# Fitting a nanobody to an I42 family protease inhibitor

A tryptophan on a target loop offers its broad ring to the flank of a nanobody. That target is a protease inhibitor I42 family protein from Gammaproteobacteria. Every structure here is predicted, and every verdict on binding is computed from those structures rather than measured.

Target sequence: MSSRQMPFWVLQACLVTVAACAAKKPLPPAPEPMVVSADRSGADLALVPGQELVIRLPGNPTTGYRWSSFGPTEAVLIATRPAAYERDAGTSRRVGAGGFEIWRFVATRAGTAELRFEYRRPWETGVAPIQVVRYTVSVR

Starting nanobody: EVQLQASGGGLVQAGGSLRLSCAASRSISSFFEMGWYRQAPGKQRELVASIFSNGITLYPDSVKGRFAISRDNAENTVYLQMNSLKPEDTAVYYCNTQTFSGRNFWGQGTQVTVSS

In silico complex, binder last:
Amino acid sequence: MSSRQMPFWVLQACLVTVAACAAKKPLPPAPEPMVVSADRSGADLALVPGQELVIRLPGNPTTGYRWSSFGPTEAVLIATRPAAYERDAGTSRRVGAGGFEIWRFVATRAGTAELRFEYRRPWETGVAPIQVVRYTVSVR
Amino acid sequence: EVQLQASGGGLVQAGGSLRLSCAASRSISSFFEMGWYRQAPGKQRELVASIFSNGITLYPDSVKGRFAISRDNAENTVYLQMNSLKPEDTAVYYCNTQTFSGRNFWGQGTQVTVSS
Repeated sequence: MSSRQMPFWVLQACLVTVAACAAKKPLPPAPEPMVVSADRSGADLALVPGQELVIRLPGNPTTGYRWSSFGPTEAVLIATRPAAYERDAGTSRRVGAGGFEIWRFVATRAGTAELRFEYRRPWETGVAPIQVVRYTVSVR
Repeated sequence: EVQLQASGGGLVQAGGSLRLSCAASRSISSFFEMGWYRQAPGKQRELVASIFSNGITLYPDSVKGRFAISRDNAENTVYLQMNSLKPEDTAVYYCNTQTFSGRNFWGQGTQVTVSS
């Protein structure tokens, strides 16, 4: 009078279905991000599709000056910008210098793009920027 | 296109407080930065507060400790709490946003007048 004749195979089948989930397939490694700063203005940057480009631009937003981006074409790079102002920590014990605007892009396909950044106060139309930074980006 | 509408200005005695509001026509979670600026007659426009998408806030020394910027994503509104107001705070106050694509949008001004 044993209704407990549930075969051990039923439990094994459940475990097999869980273990057979494709969730264990490893993703290919992401390309290492390329990080550049304003001192590399004029550089030719070589990326591969899927690679992130991180640009660190020095600035002090309390002055009202901001960086503006011109370019890239959407066919080669897509702009992605997380929270973008970071204080210049760890390079000086003295507080109050400024920080960096962080601009992020991802390479989407082969091609060439130009990036231009202008440092200006955004309410001052018709006024020349006080600083310009440029990069040429080649994606292969 | 983003439309910003600033409100909450008025006349207040020195030492008083006001709260400005800036309502946006779309979700403020799509903005990189929102800020408050002011311009007194004959003076250049100046920043008084910024808040970035990561929650960092910045203030010039002239208002630090007296003004506080905050946001309410559910109401699509950014606020400026102004305390310990001085006659020198008299100005038209403008709100501004920069989107993640780098475009800037400005609201209409709201007048703040601080009497001695």

The tryptophan, Trp123, meets binder framework residues Tyr37, Arg45 and Trp106, while the binder's CDR loops reach target Pro61, Arg66 and Tyr85, among others. Each mutant is made from, and compared with, the best design so far, called the reference. Numbering is sequential along each chain and follows no antibody scheme.

## p.Phe52Glu and p.Ser101Asn

What happens when p.Phe52Glu in CDR2 accompanies p.Ser101Asn in CDR3? The mutant ranks worse and cannot be placed reliably, so the start remains the reference. Binder Phe52 rests against target Pro61 and Tyr85, whereas Ser101 has no steady partner. A carboxylate probably suits those rings poorly, but this pair cannot separate the swaps.

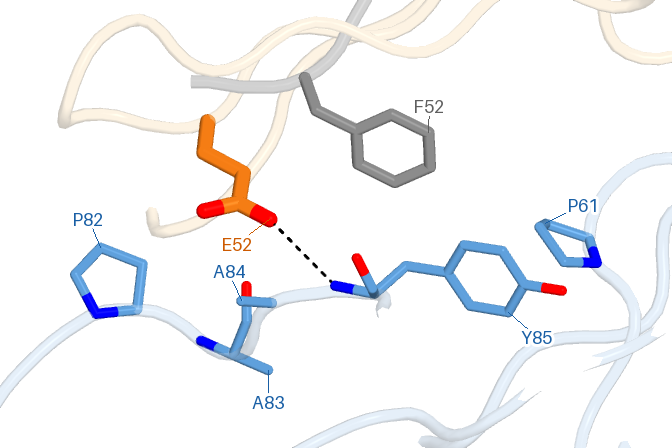
The p.Phe52Glu swap, old side chain gray and new orange, with target Pro61, Ala84 and Tyr85 in blue. Each close-up shows one of several predicted models, with close polar atoms joined by dashes; a bond that most other predictions lack is treated as absent in the text.

## p.Phe32Tyr

How does adding a hydroxyl in CDR1 through p.Phe32Tyr play out? The modelled interface improves, making this the reference. Phe32 contacts target Ala84, and Tyr32 extends that to Ala83. The backbone of binder Thr57 also gains a hydrogen bond to target Arg87. No bond appears for the hydroxyl itself, so a small shift in seating may be responsible.

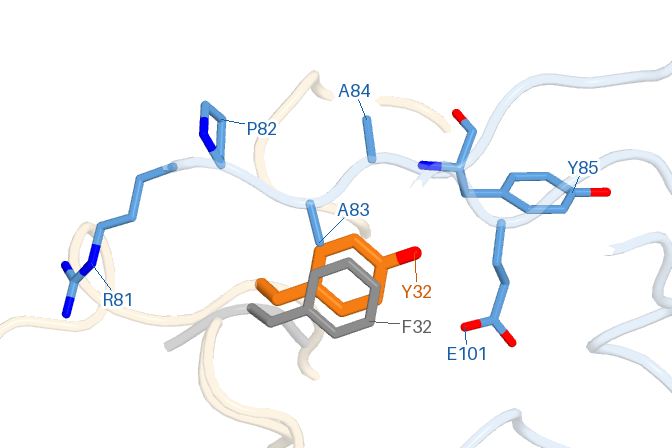
The p.Phe32Tyr swap beside target Pro82, Ala83 and Ala84.

## p.Glu33Met and p.Phe100Leu

What follows from p.Glu33Met in CDR1 with p.Phe100Leu in CDR3? This mutant is predicted to bind better, and both swaps carry forward. Met33 gives up the glutamate's salt bridge to target Arg66 but still lies against that arginine. Leu100, like the phenylalanine, contacts target Pro82.

CDR2 also resettles. Binder Ser53 now meets target Pro82 and hydrogen-bonds to the Ala83 backbone, and binder Asn54 reaches target Ala84. Binder Ser50 loses its bond to target Arg66, and binder Ile56 leaves target Tyr85. The salt bridge seems dispensable here, though neither swap can claim the gain alone.

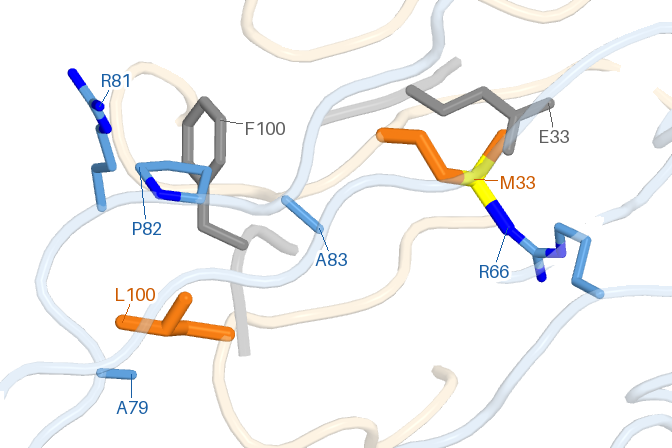
The p.Phe100Leu and p.Glu33Met swaps with target Arg66, Arg81 and Pro82.

## p.Leu58Arg

How does CDR2 take a positive charge from p.Leu58Arg? The mutant ranks far worse, and leucine stays. Arg58 keeps the leucine's contacts with target Pro61 and Tyr85, adds Thr62, and hydrogen-bonds to Tyr85 and the target's Ala97 backbone. However, it also sits near target Arg87, and repulsion plausibly outweighs those additions.

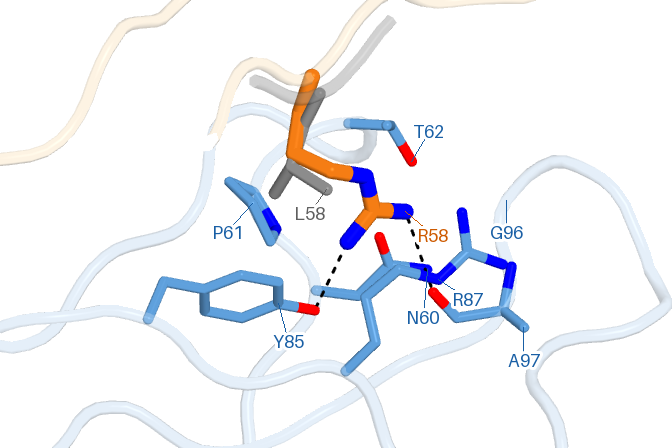
The p.Leu58Arg swap among target Pro61, Thr62, Tyr85, Arg87 and Ala97.

## p.Phe31Val

Does trimming a CDR1 ring with p.Phe31Val matter? The predicted effect is positive, and Val31 joins the reference. Both side chains only graze target Pro82, so the contacts do not explain the gain.

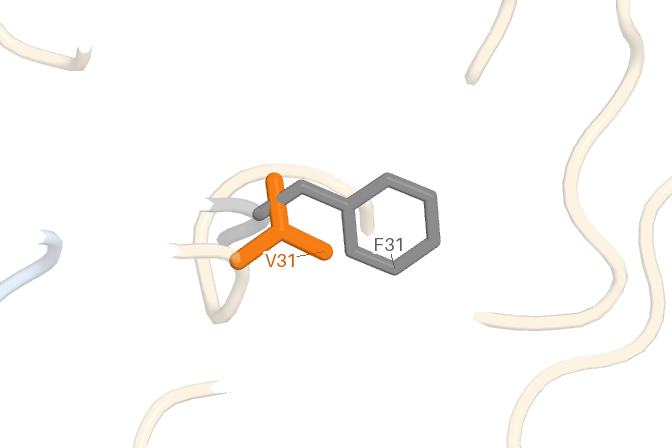
The p.Phe31Val swap, with no target residue near enough to draw.

## p.Ser101Asn

What does p.Ser101Asn do by itself? The modelled interface deteriorates, so CDR3 keeps its serine. Either residue merely brushes target Ser69, leaving the cost of the larger amide unexplained.

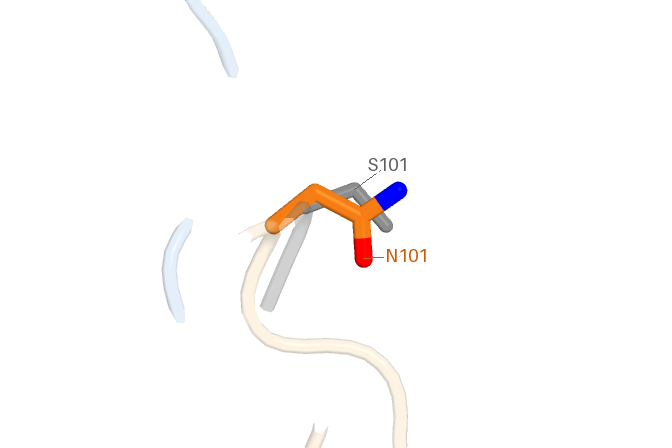
The p.Ser101Asn swap, with no target residue within drawing range.

## p.Tyr32Phe and p.Met34Ala

Where do p.Tyr32Phe and p.Met34Ala, both in CDR1, leave the design? It ranks better and becomes the reference. Tyr32 by now leans on target Trp103, while the restored phenylalanine only skims target Pro82. Position 34 has no steady target contact either way. Farther off, binder framework Gln44 gains a hydrogen bond to target Arg121.

The smaller alanine might alter how the loop sits, but neither swap is isolated. Tyrosine's earlier advantage may depend on its neighbours.

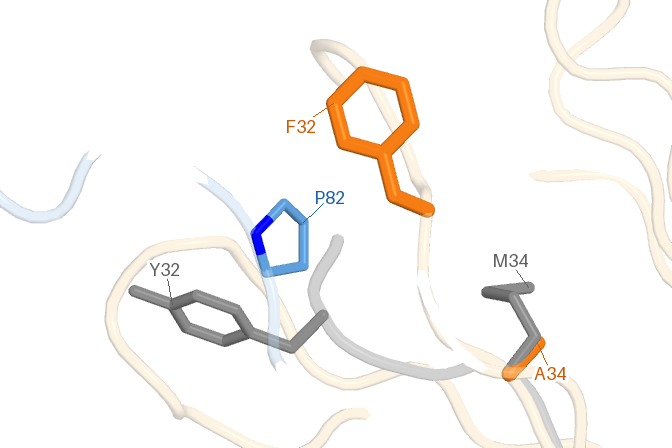
The p.Tyr32Phe and p.Met34Ala swaps near target Pro82, with the old binder laid onto the new pose.

## p.Ser101Pro

What comes of constraining CDR3 with p.Ser101Pro? The mutant is predicted to bind worse and is dropped. Proline retains serine's faint contact with target Ser69 and adds an equally faint one with Gly71, which explains little. Since asparagine also loses here, the loop may prefer a small, adaptable residue.

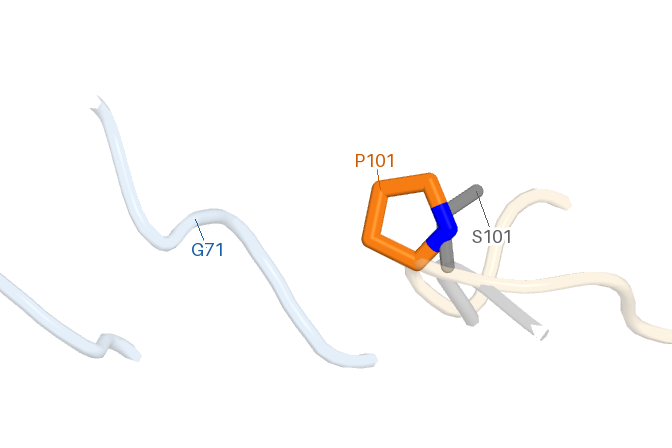
The p.Ser101Pro swap beside target Gly71.

## p.Leu100Ser

How does a small polar side chain fare in CDR3 with p.Leu100Ser? The modelled interface deteriorates sharply, so Leu100 remains. Leucine presses against target Arg81 and Pro82, whereas serine only grazes them, along with Ala83 and Trp103. Binder Phe32 picks up contacts, but binder Phe52 loses target Arg66, Ala83 and Ala84. Nonpolar bulk at position 100 probably helps seat CDR2 as well.

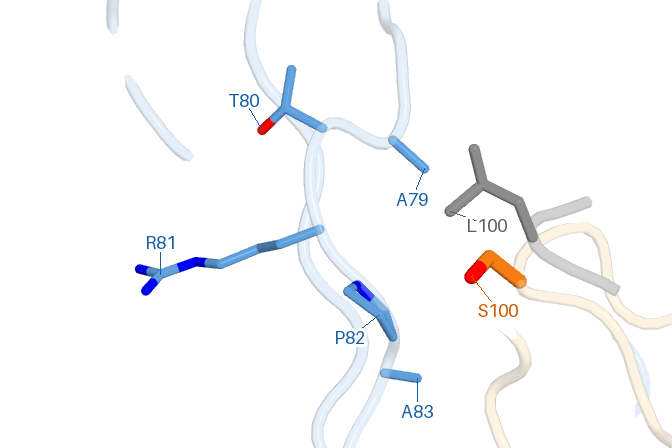
The p.Leu100Ser swap with target Arg81, Pro82 and Ala83.

## p.Phe52Ile and p.Leu100Glu

What if p.Phe52Ile is paired with p.Leu100Glu? The predicted effect is strongly negative, and neither is kept. No dependable binding arrangement emerges. In the reference, Phe52 nestles among target Pro61, Arg66, Ala83, Ala84, Tyr85 and Glu101, while Leu100 covers target Arg81 and Pro82. Either removing the ring or charging a nonpolar contact could be responsible.

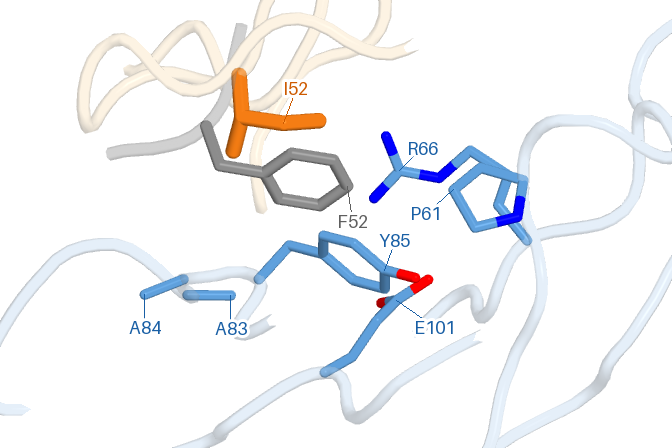
The p.Phe52Ile swap among target Pro61, Arg66, Tyr85 and Glu101.

## p.Gln98Lys and p.Gly102Val

How does CDR3 respond to p.Gln98Lys with p.Gly102Val? The mutant ranks far worse, leaving the reference unchanged. Gln98 hydrogen-bonds to target Arg66 and the Trp67 backbone and rests on Trp103. Gly102 lightly touches target Ser68, Ser69 and Trp103.

The mutant docks differently, with Lys98 at target Gly59 and the Ala97 backbone, and Val102 against target Arg56, Leu57, Pro58 and Phe100. Lysine may be repelled by Arg66, or valine may crowd the original site.

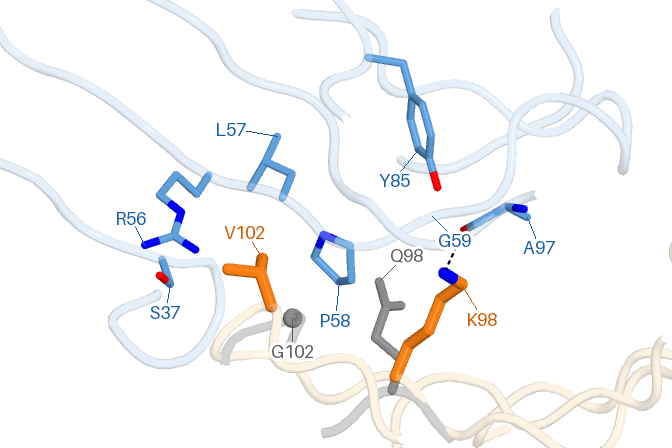
The p.Gln98Lys and p.Gly102Val swaps near target Arg56, Pro58, Gly59 and Ala97, with the old binder laid onto the new pose.

## p.Met33Leu and p.Phe52Leu

What do leucines bring through p.Met33Leu and p.Phe52Leu? This mutant is predicted to bind far worse and is set aside, with its placement uncertain. Binder Met33 and Phe52 both contact target Arg66 in the reference. Leucine preserves their nonpolar character, so shape probably matters at one or both positions.

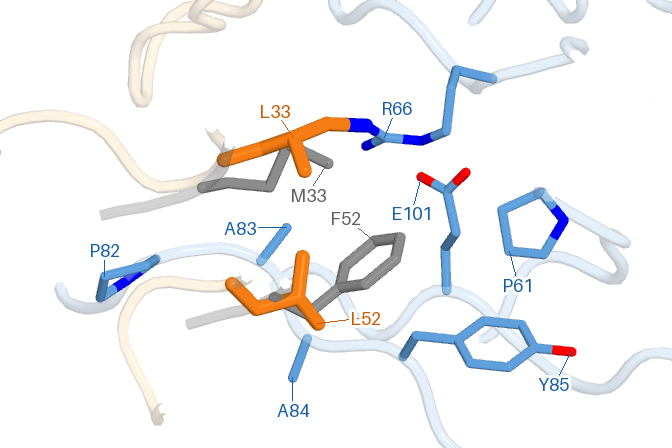
The p.Phe52Leu and p.Met33Leu swaps with target Pro61, Arg66 and Tyr85.

## p.Ser50Gly

Does removing a small CDR2 side chain with p.Ser50Gly register? The modelled interface deteriorates greatly, and serine is retained. Ser50 only brushes target Pro61, and glycine has no steady contact. Binder Phe52 loses target Ala83 and Glu101, binder Ser53 stops resting on target Pro82, and binder Phe32 gains target Glu101, Ile102 and Trp103. Glycine's flexibility may loosen the support for CDR2.

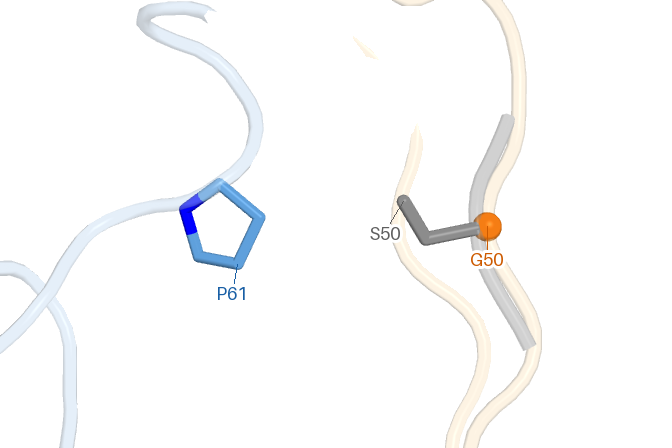
The p.Ser50Gly swap beside target Pro61.

## p.Phe52Ile

How does p.Phe52Ile fare alone? It ranks far worse, so phenylalanine stays. The ring's fit among target Pro61, Arg66, Tyr85 and their neighbours gives way to a complex that cannot be modelled with confidence. This swap suffices for a large loss, suggesting that the site needs a flat aromatic surface that a branched chain cannot supply.

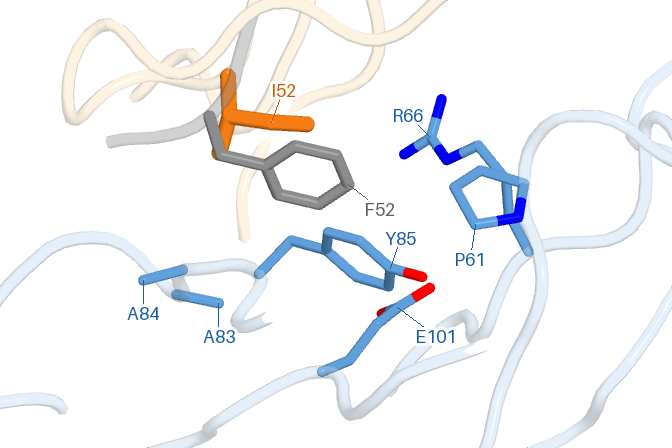
The p.Phe52Ile swap with target Pro61, Arg66, Ala83, Ala84 and Tyr85.

## p.Ser53Tyr and p.Leu100Trp

What results from adding large rings through p.Ser53Tyr and p.Leu100Trp? The predicted effect is heavily negative, no trustworthy pose is found, and both are discarded. Binder Ser53 hydrogen-bonds to the target backbone at Pro82 and Ala83, and Leu100 lies against the same stretch. Either ring might overcrowd it.

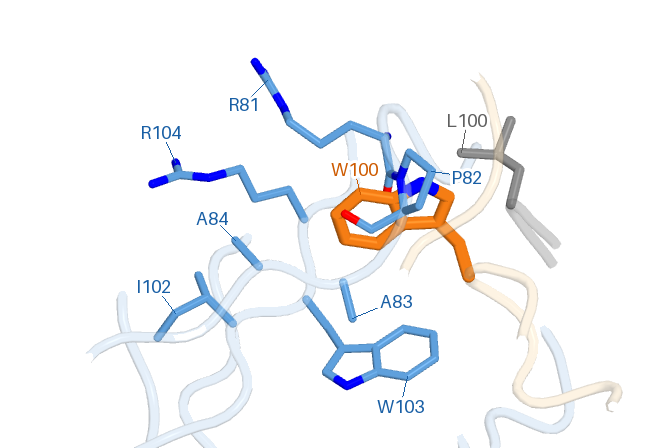
The p.Leu100Trp swap near target Arg81, Pro82 and Trp103, with the mutant laid onto the earlier design's pose.

## The resulting design and the target's preferences

The best design overall carries p.Phe31Val, p.Glu33Met, p.Met34Ala and p.Phe100Leu, with position 32 back at phenylalanine. It ranks far better than the start, and its interface is predicted with confidence.

Final nanobody: EVQLQASGGGLVQAGGSLRLSCAASRSISSVFMAGWYRQAPGKQRELVASIFSNGITLYPDSVKGRFAISRDNAENTVYLQMNSLKPEDTAVYYCNTQTLSGRNFWGQGTQVTVSS

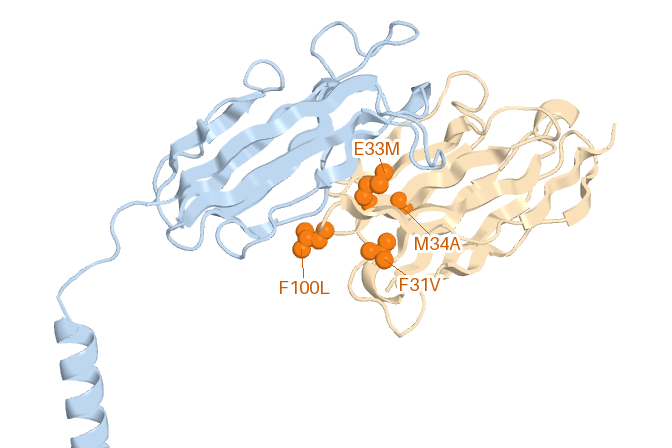
The whole final complex, target pale blue and binder pale orange, with side chains that differ from the start as orange spheres.

The predictions favor an aromatic Phe52 in the binder, set among target Pro61, Arg66 and Tyr85, and a nonpolar Leu100 against target Arg81 and Pro82. Paired swaps suggest, less firmly, keeping a small Ser53 for backbone hydrogen bonds, with a flexible Met33 and a neutral, polar Gln98 beside target Arg66. Binder Tyr37, Arg45 and Trp106 still cradle target Trp123, although no swap tests them.

The models also favor the binder's serines at 50 and 101, despite their slight contacts. They disfavor replacing the ring at 52 with a branched chain, shrinking 100 to serine, and placing a positive charge at 58 beside target Arg87.